Scientist: The target is a type II toxin-antitoxin system RelE/ParE family toxin from a Terriglobia bacterium: MSRYSVSPQAVDDLFEIWRLIARDDEEVADRVESEFYELFDTLGRMPGLGHQRSDLTRNKVLFFPLYSYLIVYQPGVNPIRIVTIIHGRRNVKRVLKERL

The starting antibody Fv, numbered sequentially along each chain, is: VH: QVQLVQSGAEVKKPGSSVKVSCKASGGTFDNSAVGWVRQAPGQGLEWVGSVLLIADYLNYARKFQGRVTITADKSSNIAYMELTSLRFEDTAVYYCARSEERNRKIRLLSVFREFDVWGQGTTVTVSS VL: QSALTQPPSASGSPGQSVTISCTGTYNDIGRYNFVSWYQQHAGKVPKLMIFEVSKRHSGVPDRFSGSKSGNTASLTVSGLQAEDEADYYCSSYDYGTREIVFGGGTKLTVL

The predicted pose of the binder on its target:
Amino acid sequence: MSRYSVSPQAVDDLFEIWRLIARDDEEVADRVESEFYELFDTLGRMPGLGHQRSDLTRNKVLFFPLYSYLIVYQPGVNPIRIVTIIHGRRNVKRVLKERL
Amino acid sequence: QVQLVQSGAEVKKPGSSVKVSCKASGGTFDNSAVGWVRQAPGQGLEWVGSVLLIADYLNYARKFQGRVTITADKSSNIAYMELTSLRFEDTAVYYCARSEERNRKIRLLSVFREFDVWGQGTTVTVSS
Amino acid sequence: QSALTQPPSASGSPGQSVTISCTGTYNDIGRYNFVSWYQQHAGKVPKLMIFEVSKRHSGVPDRFSGSKSGNTASLTVSGLQAEDEADYYCSSYDYGTREIVFGGGTKLTVL
Repeated sequence: MSRYSVSPQAVDDLFEIWRLIARDDEEVADRVESEFYELFDTLGRMPGLGHQRSDLTRNKVLFFPLYSYLIVYQPGVNPIRIVTIIHGRRNVKRVLKERL
Repeated sequence: QVQLVQSGAEVKKPGSSVKVSCKASGGTFDNSAVGWVRQAPGQGLEWVGSVLLIADYLNYARKFQGRVTITADKSSNIAYMELTSLRFEDTAVYYCARSEERNRKIRLLSVFREFDVWGQGTTVTVSS
Repeated sequence: QSALTQPPSASGSPGQSVTISCTGTYNDIGRYNFVSWYQQHAGKVPKLMIFEVSKRHSGVPDRFSGSKSGNTASLTVSGLQAEDEADYYCSSYDYGTREIVFGGGTKLTVL
């Protein structure tokens, strides 16, 4: 039914993103949350849309940006699985070692 | 608008299992987390666990890990909580509860939110 | 053992104000603004009163207010009325454990 599933880690990541934005503007935070849902659905319809980043990980995941965030997902399962969402200013390689 | 209707009271022996159901009417579980909260006689509220179907998200309080299974059937709008290896201290009213659904079809963040709709409770009594 | 600490009882006379505290840690109360308060009359199911620290749920009178300072949240009931006599529970999400946690409850008596 749904074109994607979301890991517990990715739910925690989206919560953190929403909360940080909501400190300034809850309506903007809600809008950003909705844009993530729309993008997850798009990635579910077109699983190959993201990019492989062998410089960051050897795991079978793809990356897709939204604002300054990187969505990390598994395209090879049905439905696709949203694994984590990482702020691009963080040490993405180190974070991925902890989460993949 | 949404109402949560739970299965009836149960009397169980120690060591057995109980499975409590929670049916949503006037709405669905699709876009919301379903939580289970219990209250032993004269005691406070205690979270047991939650499920969010769309996110494949399932989370249990550590106290119940290994003894509780929470499931939901999207097609029937019924959620279940099963507690095994029952003890006398598991005697409680078990509530299902749902986080408020905002003006969106899917709310992943509902797993962190407050419970605004509660079932009537199911009394489970564990006695020999 | 409750993760959040509330006084076991509180009391006030009609028309007065009473404040119920809820103390936790940085990870459940201090870090984020997701404290909720529930009212439970004897023999009834819990009813959501306050969410996101200070927002009133639909239909809740404005004499109920919530606040937070550091790791302590507070529920204040002003203009106390007889129907306010109930048990009150705070709740929050503990980001460290990924658990929803409740306070032990406070029995509010209207004198």

Colleague: All structures and binding effects here are model predictions, not experimental findings.

Scientist: What does heavy-chain R107I + R113L + light-chain N33A do?

Colleague: This mutant is predicted to bind more weakly than the starting design, our incumbent. Heavy-chain Arg107 has a salt bridge to target Glu33 that isoleucine cannot form, while the other two original residues only graze the target. Losing that bridge may matter, but the mutant has no reliable pose.

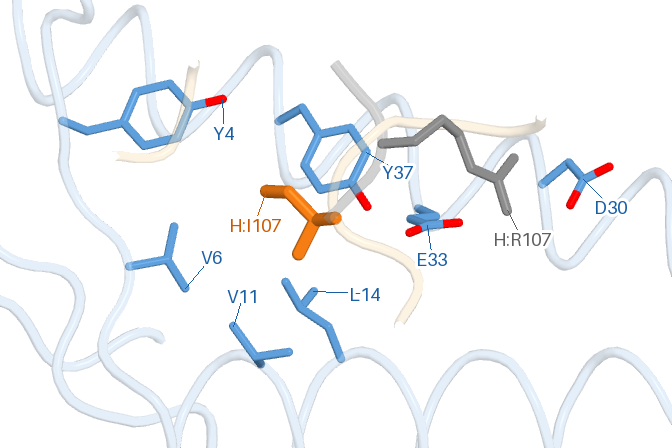
Heavy-chain R107I is shown with the old side chain gray, the new one orange, and target residues, including Glu33 and Tyr37, blue. Only one of the repeated predictions is pictured each time, with dashes for its possible hydrogen bonds; a bond that most other predictions lack is treated as absent in the text.

Scientist: And heavy-chain L109V + light-chain N33W?

Colleague: Predicted binding is weaker. Heavy-chain Leu109 nestles among target Leu14, Phe15, Trp18 and Glu33. Valine may fall short of them, or the tryptophan may crowd target Arg19; the new geometry is uncertain.

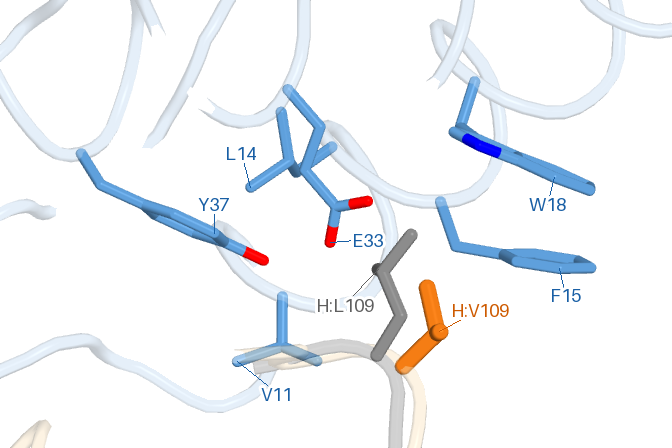
Heavy-chain L109V appears with target Leu14, Phe15 and Trp18.

Scientist: What about heavy-chain Y57K + R104D + F112E?

Colleague: It is predicted to bind far more weakly. Heavy-chain Tyr57 rests on target Pro8 and Val11, and heavy-chain Phe112 on target Val11 and Phe15; the arginine has no steady partner. Charges probably suit these nonpolar surfaces poorly, though no dependable pose emerges.

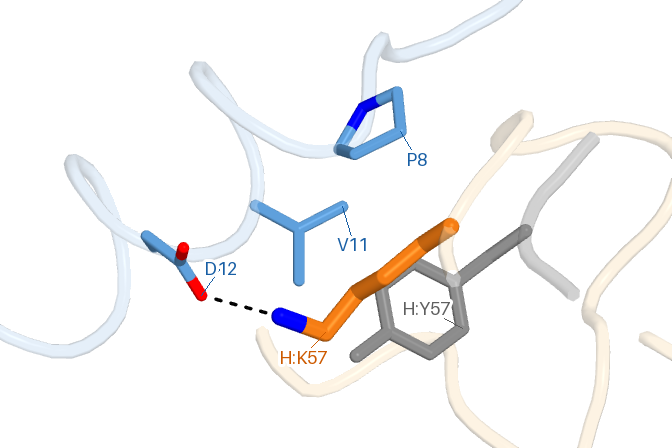
Heavy-chain Y57K is drawn with target Pro8, Val11 and Asp12.

Scientist: How does heavy-chain Y57F + L109I fare?

Colleague: The prediction is weaker binding. One mutation removes a hydroxyl from the ring lying on target Pro8 and Val11; the other moves a side-chain branch beside target Phe15 and Trp18. Fine details may matter here, but the mutant cannot be placed confidently.

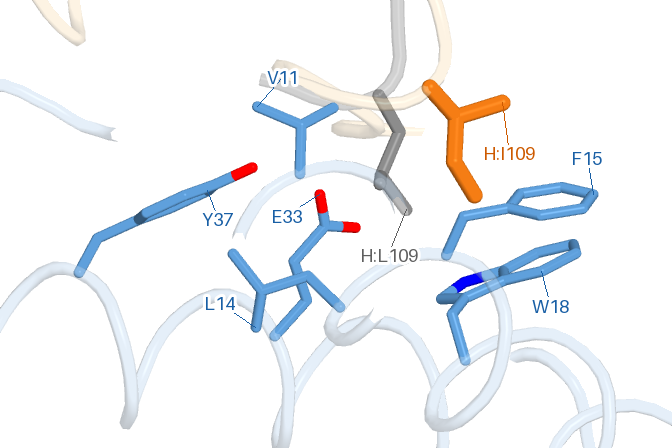
Target Leu14, Phe15 and Trp18 accompany heavy-chain L109I.

Scientist: And heavy-chain F112K + light-chain Y95G?

Colleague: That pair is predicted to bind more weakly. Both original rings lie against target Phe15, so uncovering it is a plausible cost. The new contacts are unresolved.

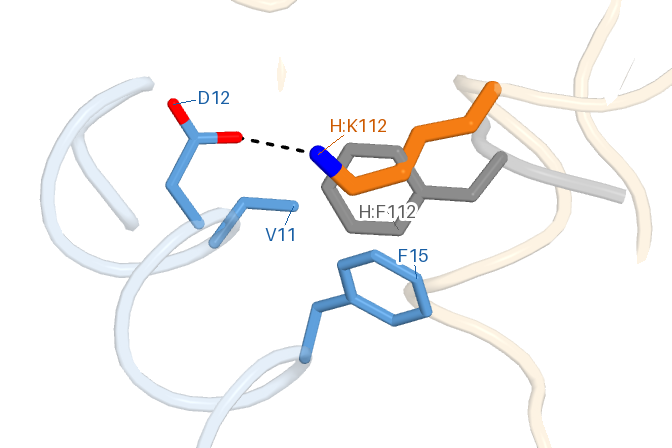
Heavy-chain F112K appears with target Val11, Asp12 and Phe15.

Scientist: What happens with heavy-chain N31F + S110R + light-chain Y95D?

Colleague: It is predicted to bind far more tightly and becomes the incumbent. Light-chain position 95 trades packing on target Phe15 for a salt bridge to target Arg19. Heavy-chain Phe31 gains contact with target Ser2, while heavy-chain Arg110, like the serine, has no steady partner.

The pose shifts: heavy-chain Tyr57 hydrogen-bonds to target Asp12 and light-chain Tyr32 meets target Trp18, although a backbone hydrogen bond to target Val6 and a salt bridge to target Glu16 disappear. The new charge pair plausibly helps, but no mutation can take sole credit.

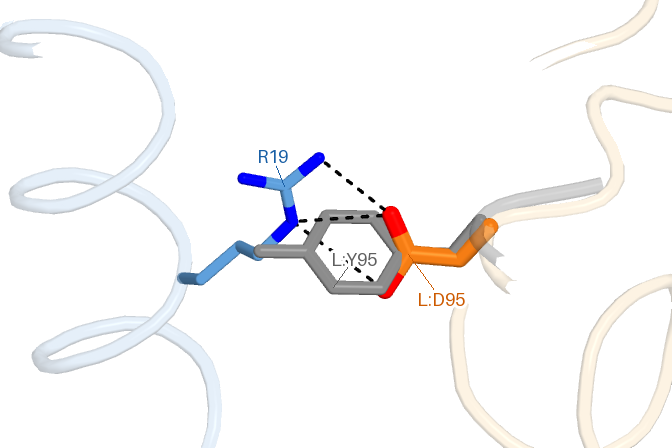
Light-chain Y95D is shown with target Arg19, the old binder overlaid on the new pose.

Scientist: How about heavy-chain I106P + L108I?

Colleague: Predicted binding is about unchanged, so the incumbent stays. Proline sits against target Tyr37, which its predecessor only brushes. Heavy-chain Ile108 keeps that tyrosine as a partner and adds target Val11, without evident benefit.

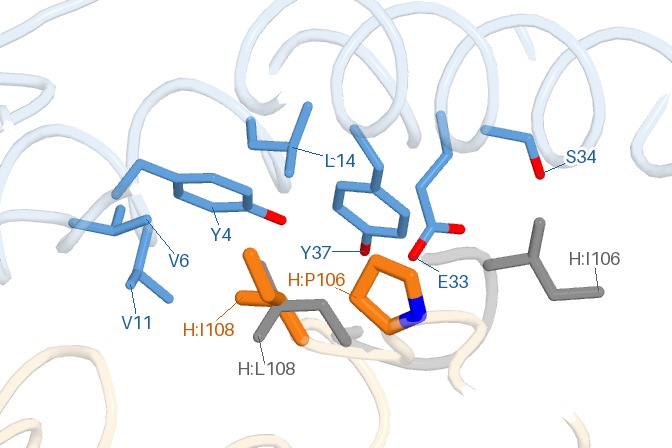
Heavy-chain I106P + L108I appears with target Val11 and Tyr37.

Scientist: And heavy-chain D30E + light-chain F34W + Y93I?

Colleague: This one is predicted to bind more weakly. Light-chain Trp34 keeps target Trp18 and adds Phe15, but light-chain Ile93 loses the tyrosine's contact with that phenylalanine, perhaps the costlier change. Heavy-chain Glu30 merely skims the target's N-terminus.

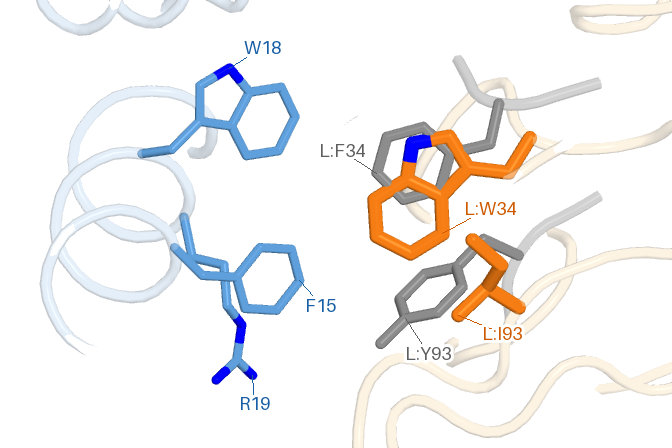
Light-chain F34W + Y93I is drawn with target Phe15, Trp18 and Arg19.

Scientist: What does heavy-chain D30E + A55I + I106L give?

Colleague: Much weaker predicted binding. Heavy-chain Ile55 still touches target Val6, the leucine settles on target Tyr37, and the glutamate finds no steady partner. However, heavy-chain Tyr57 loses target Pro8 and its hydrogen bond to target Asp12, and heavy-chain Phe31 leaves target Ser2. The branched isoleucine may displace its neighbors.

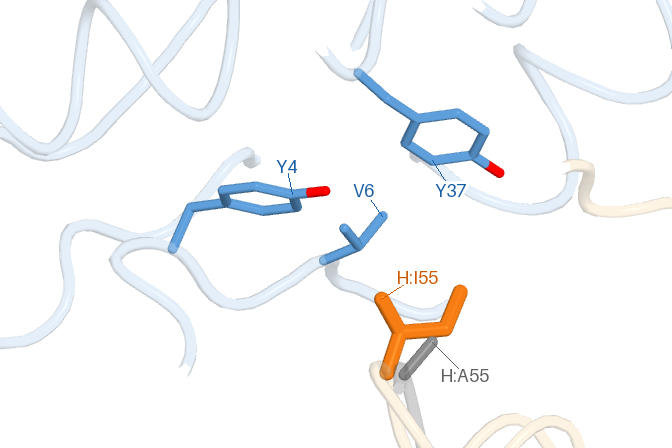
Heavy-chain A55I appears with target Tyr4, Val6 and Tyr37, the old binder overlaid on the new pose.

Scientist: And heavy-chain I106L + light-chain D95E?

Colleague: The mutant is predicted to bind more weakly. Light-chain Glu95 preserves the bridge to target Arg19, and heavy-chain position 106 stays peripheral. Packing against target Ser2 and Glu26 is lost elsewhere, but the contacts offer no clear cause.

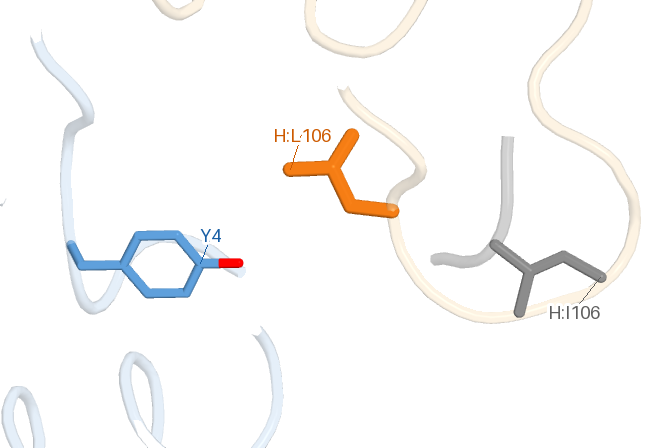
Heavy-chain I106L is shown with target Tyr4, the old binder superposed on the new pose.

Scientist: What about heavy-chain F31K + L109R + light-chain Y32N?

Colleague: Binding is predicted to weaken greatly. In a shifted pose, heavy-chain Arg109 keeps target Phe15 and Trp18 and forms salt bridges with target Asp30 and Glu33. Yet the lysine loses target Ser2, and light-chain position 32 exchanges target Trp18, Ala22 and Glu26 for Phe15 and a hydrogen bond to Arg19. Heavy-chain Tyr57 also releases target Asp12. The added charge pairs apparently cannot compensate.

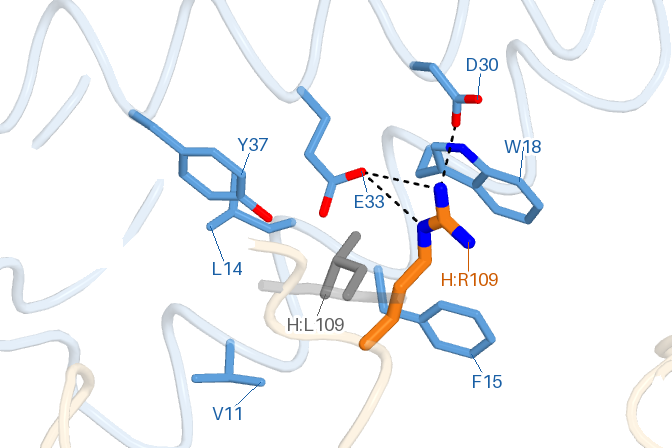
Heavy-chain L109R appears with target Phe15, Trp18, Asp30 and Glu33.

Scientist: How does heavy-chain Y57D + R110L compare?

Colleague: It is predicted to bind far more weakly. The arginine has no steady contact to lose, whereas aspartate removes the ring covering target Pro8 and Val11 and could repel target Asp12. Without a trustworthy pose, that remains inference.

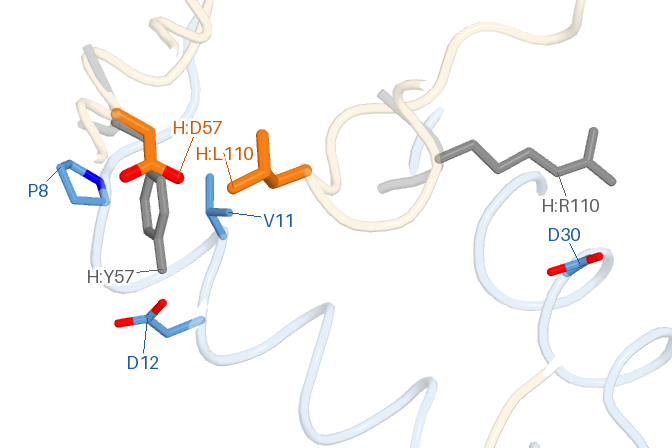
Heavy-chain Y57D + R110L is drawn with target Pro8, Val11, Asp12 and Asp30.

Scientist: And heavy-chain Y57G + L108F + L109A?

Colleague: Predicted binding is again much weaker. Glycine and alanine strip away side chains covering the target helix from Pro8 to Trp18, while phenylalanine adds bulk beside target Tyr37. Any of these could hurt, and the complex is too uncertain to say which.

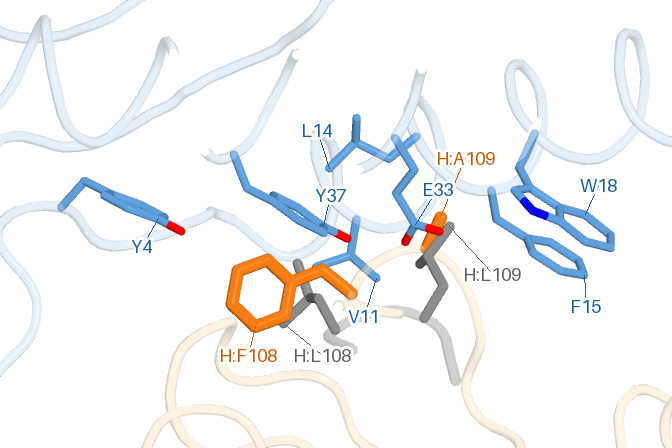
Heavy-chain L108F + L109A appears with target Phe15, Trp18 and Tyr37.

Scientist: What comes of heavy-chain F112L + light-chain Y32Q?

Colleague: That mutant is predicted to bind more weakly. Leucine only grazes target Val11, where phenylalanine covers both Val11 and Phe15. Glutamine gives up target Trp18, Ala22 and Glu26 and just brushes Phe15. The pose moves, and heavy-chain Tyr57 loses target Val11 and Asp12, suggesting that one or both replaced rings help seat the antibody.

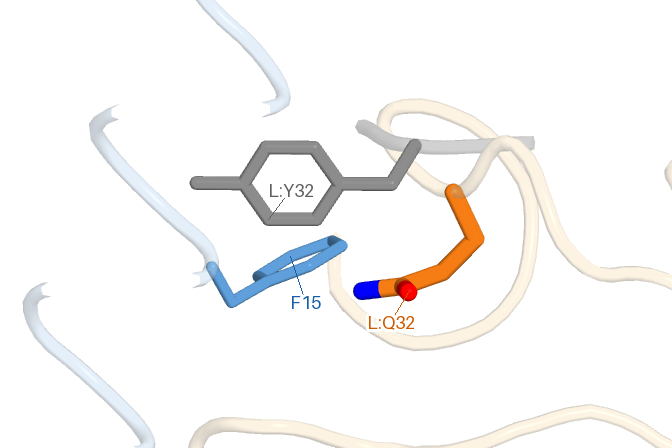
Light-chain Y32Q is shown with target Phe15, the old binder overlaid on the new pose.

Scientist: And heavy-chain I54F + A55L?

Colleague: There is little predicted change, and the incumbent remains. Phenylalanine firms up glancing contacts with target Ser2 and Tyr4, and leucine reaches target Tyr37 as well as Val6. The pose shifts, however, and heavy-chain Tyr57 loses target Pro8 and its hydrogen bond to target Asp12. Gains and losses may cancel.

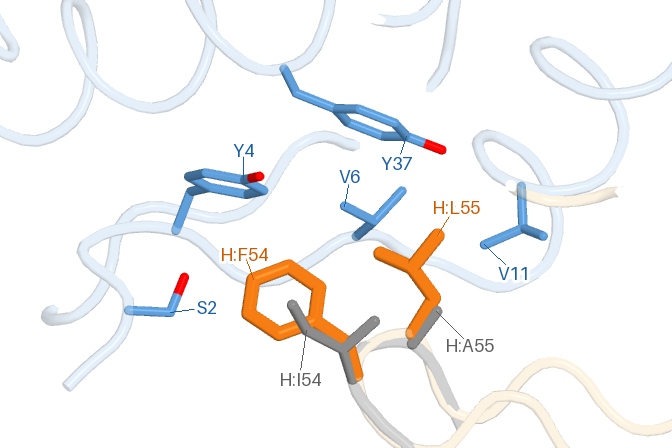
Heavy-chain I54F + A55L appears with target Ser2, Tyr4, Val6 and Tyr37, the old binder superposed on the new pose.

Scientist: What about heavy-chain F31Q + A55G?

Colleague: Weaker binding is predicted. Packing on target Ser2 and Val6, respectively, fades to light touches, probably because both replacements offer less nonpolar surface. Light-chain Tyr32 also loses target Glu26.

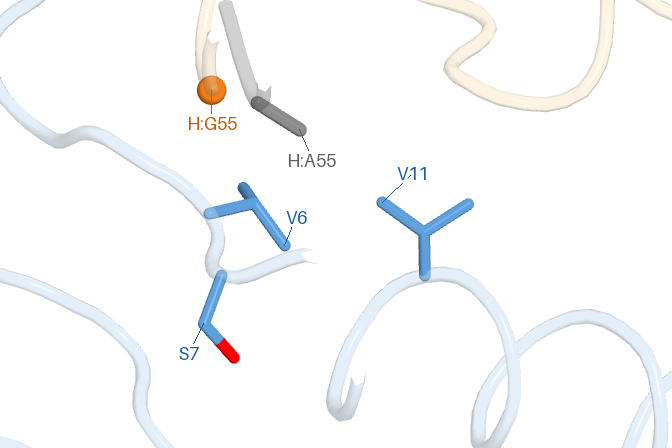
Heavy-chain A55G is drawn with target Val6, Ser7 and Val11.

Scientist: And heavy-chain I106T + light-chain N33S?

Colleague: It is predicted to bind more tightly and replaces the incumbent. Light-chain Ser33 keeps the backbone hydrogen bond to target Glu26 and adds another hydrogen bond where asparagine simply packs. Heavy-chain Thr106 remains peripheral, but neighboring Arg107 now hydrogen-bonds to target Tyr4, lies against target Tyr37 and pairs with target Asp41. These gains seem to outweigh a lost contact with target Ser2 and a lost bridge to target Asp12, though neither mutation is isolated.

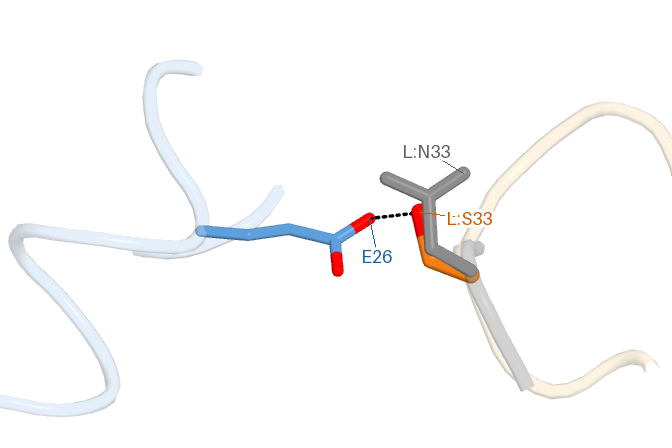
Light-chain N33S is shown with target Glu26.

Scientist: Which design is best overall?

Colleague: The one carrying heavy-chain N31F + I106T + S110R and light-chain N33S + Y95D. It has a confidently modelled interface and is predicted to bind far more tightly than the start: VH: QVQLVQSGAEVKKPGSSVKVSCKASGGTFDFSAVGWVRQAPGQGLEWVGSVLLIADYLNYARKFQGRVTITADKSSNIAYMELTSLRFEDTAVYYCARSEERNRKTRLLRVFREFDVWGQGTTVTVSS VL: QSALTQPPSASGSPGQSVTISCTGTYNDIGRYSFVSWYQQHAGKVPKLMIFEVSKRHSGVPDRFSGSKSGNTASLTVSGLQAEDEADYYCSSYDDGTREIVFGGGTKLTVL

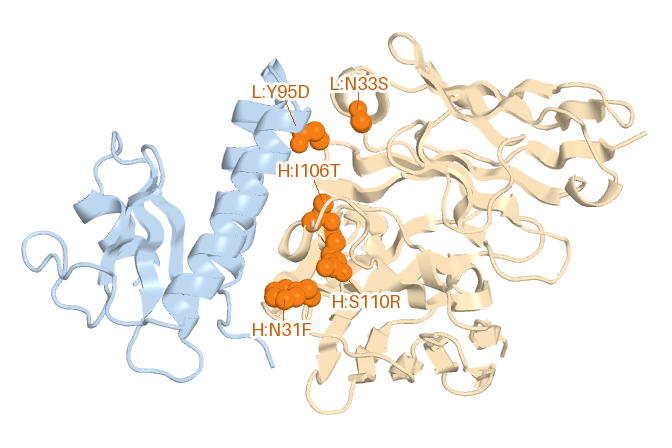
The whole final complex shows the target in pale blue and the binder in pale orange, with side chains that differ from the start as orange spheres.

Scientist: What does this target want from a binder?

Colleague: The predictions favor a close-fitting nonpolar core over target Val6, Val11, Leu14, Phe15, Trp18 and Tyr37. Heavy-chain Ala55, Leu108 and Leu109 supply aliphatic packing, while heavy-chain Phe112 and light-chain Tyr32, Phe34 and Tyr93 supply rings. Heavy-chain Tyr57 offers both a ring for target Pro8 and Val11 and a hydrogen bond for target Asp12, and heavy-chain Phe31 meets target Tyr4.

Around that core, they favor matched polar partners: light-chain Asp95 for target Arg19, light-chain Ser33 for target Glu26, and heavy-chain Arg107 for target Asp41.

They disfavor mutants that put charges at heavy-chain positions 57, 109 or 112, reshape heavy-chain Leu109, or remove the ring of light-chain Tyr32. Because the mutations come in combinations, these preferences are inferences, but extra salt bridges or packing appear to bring no predicted gain when core contacts are sacrificed for them.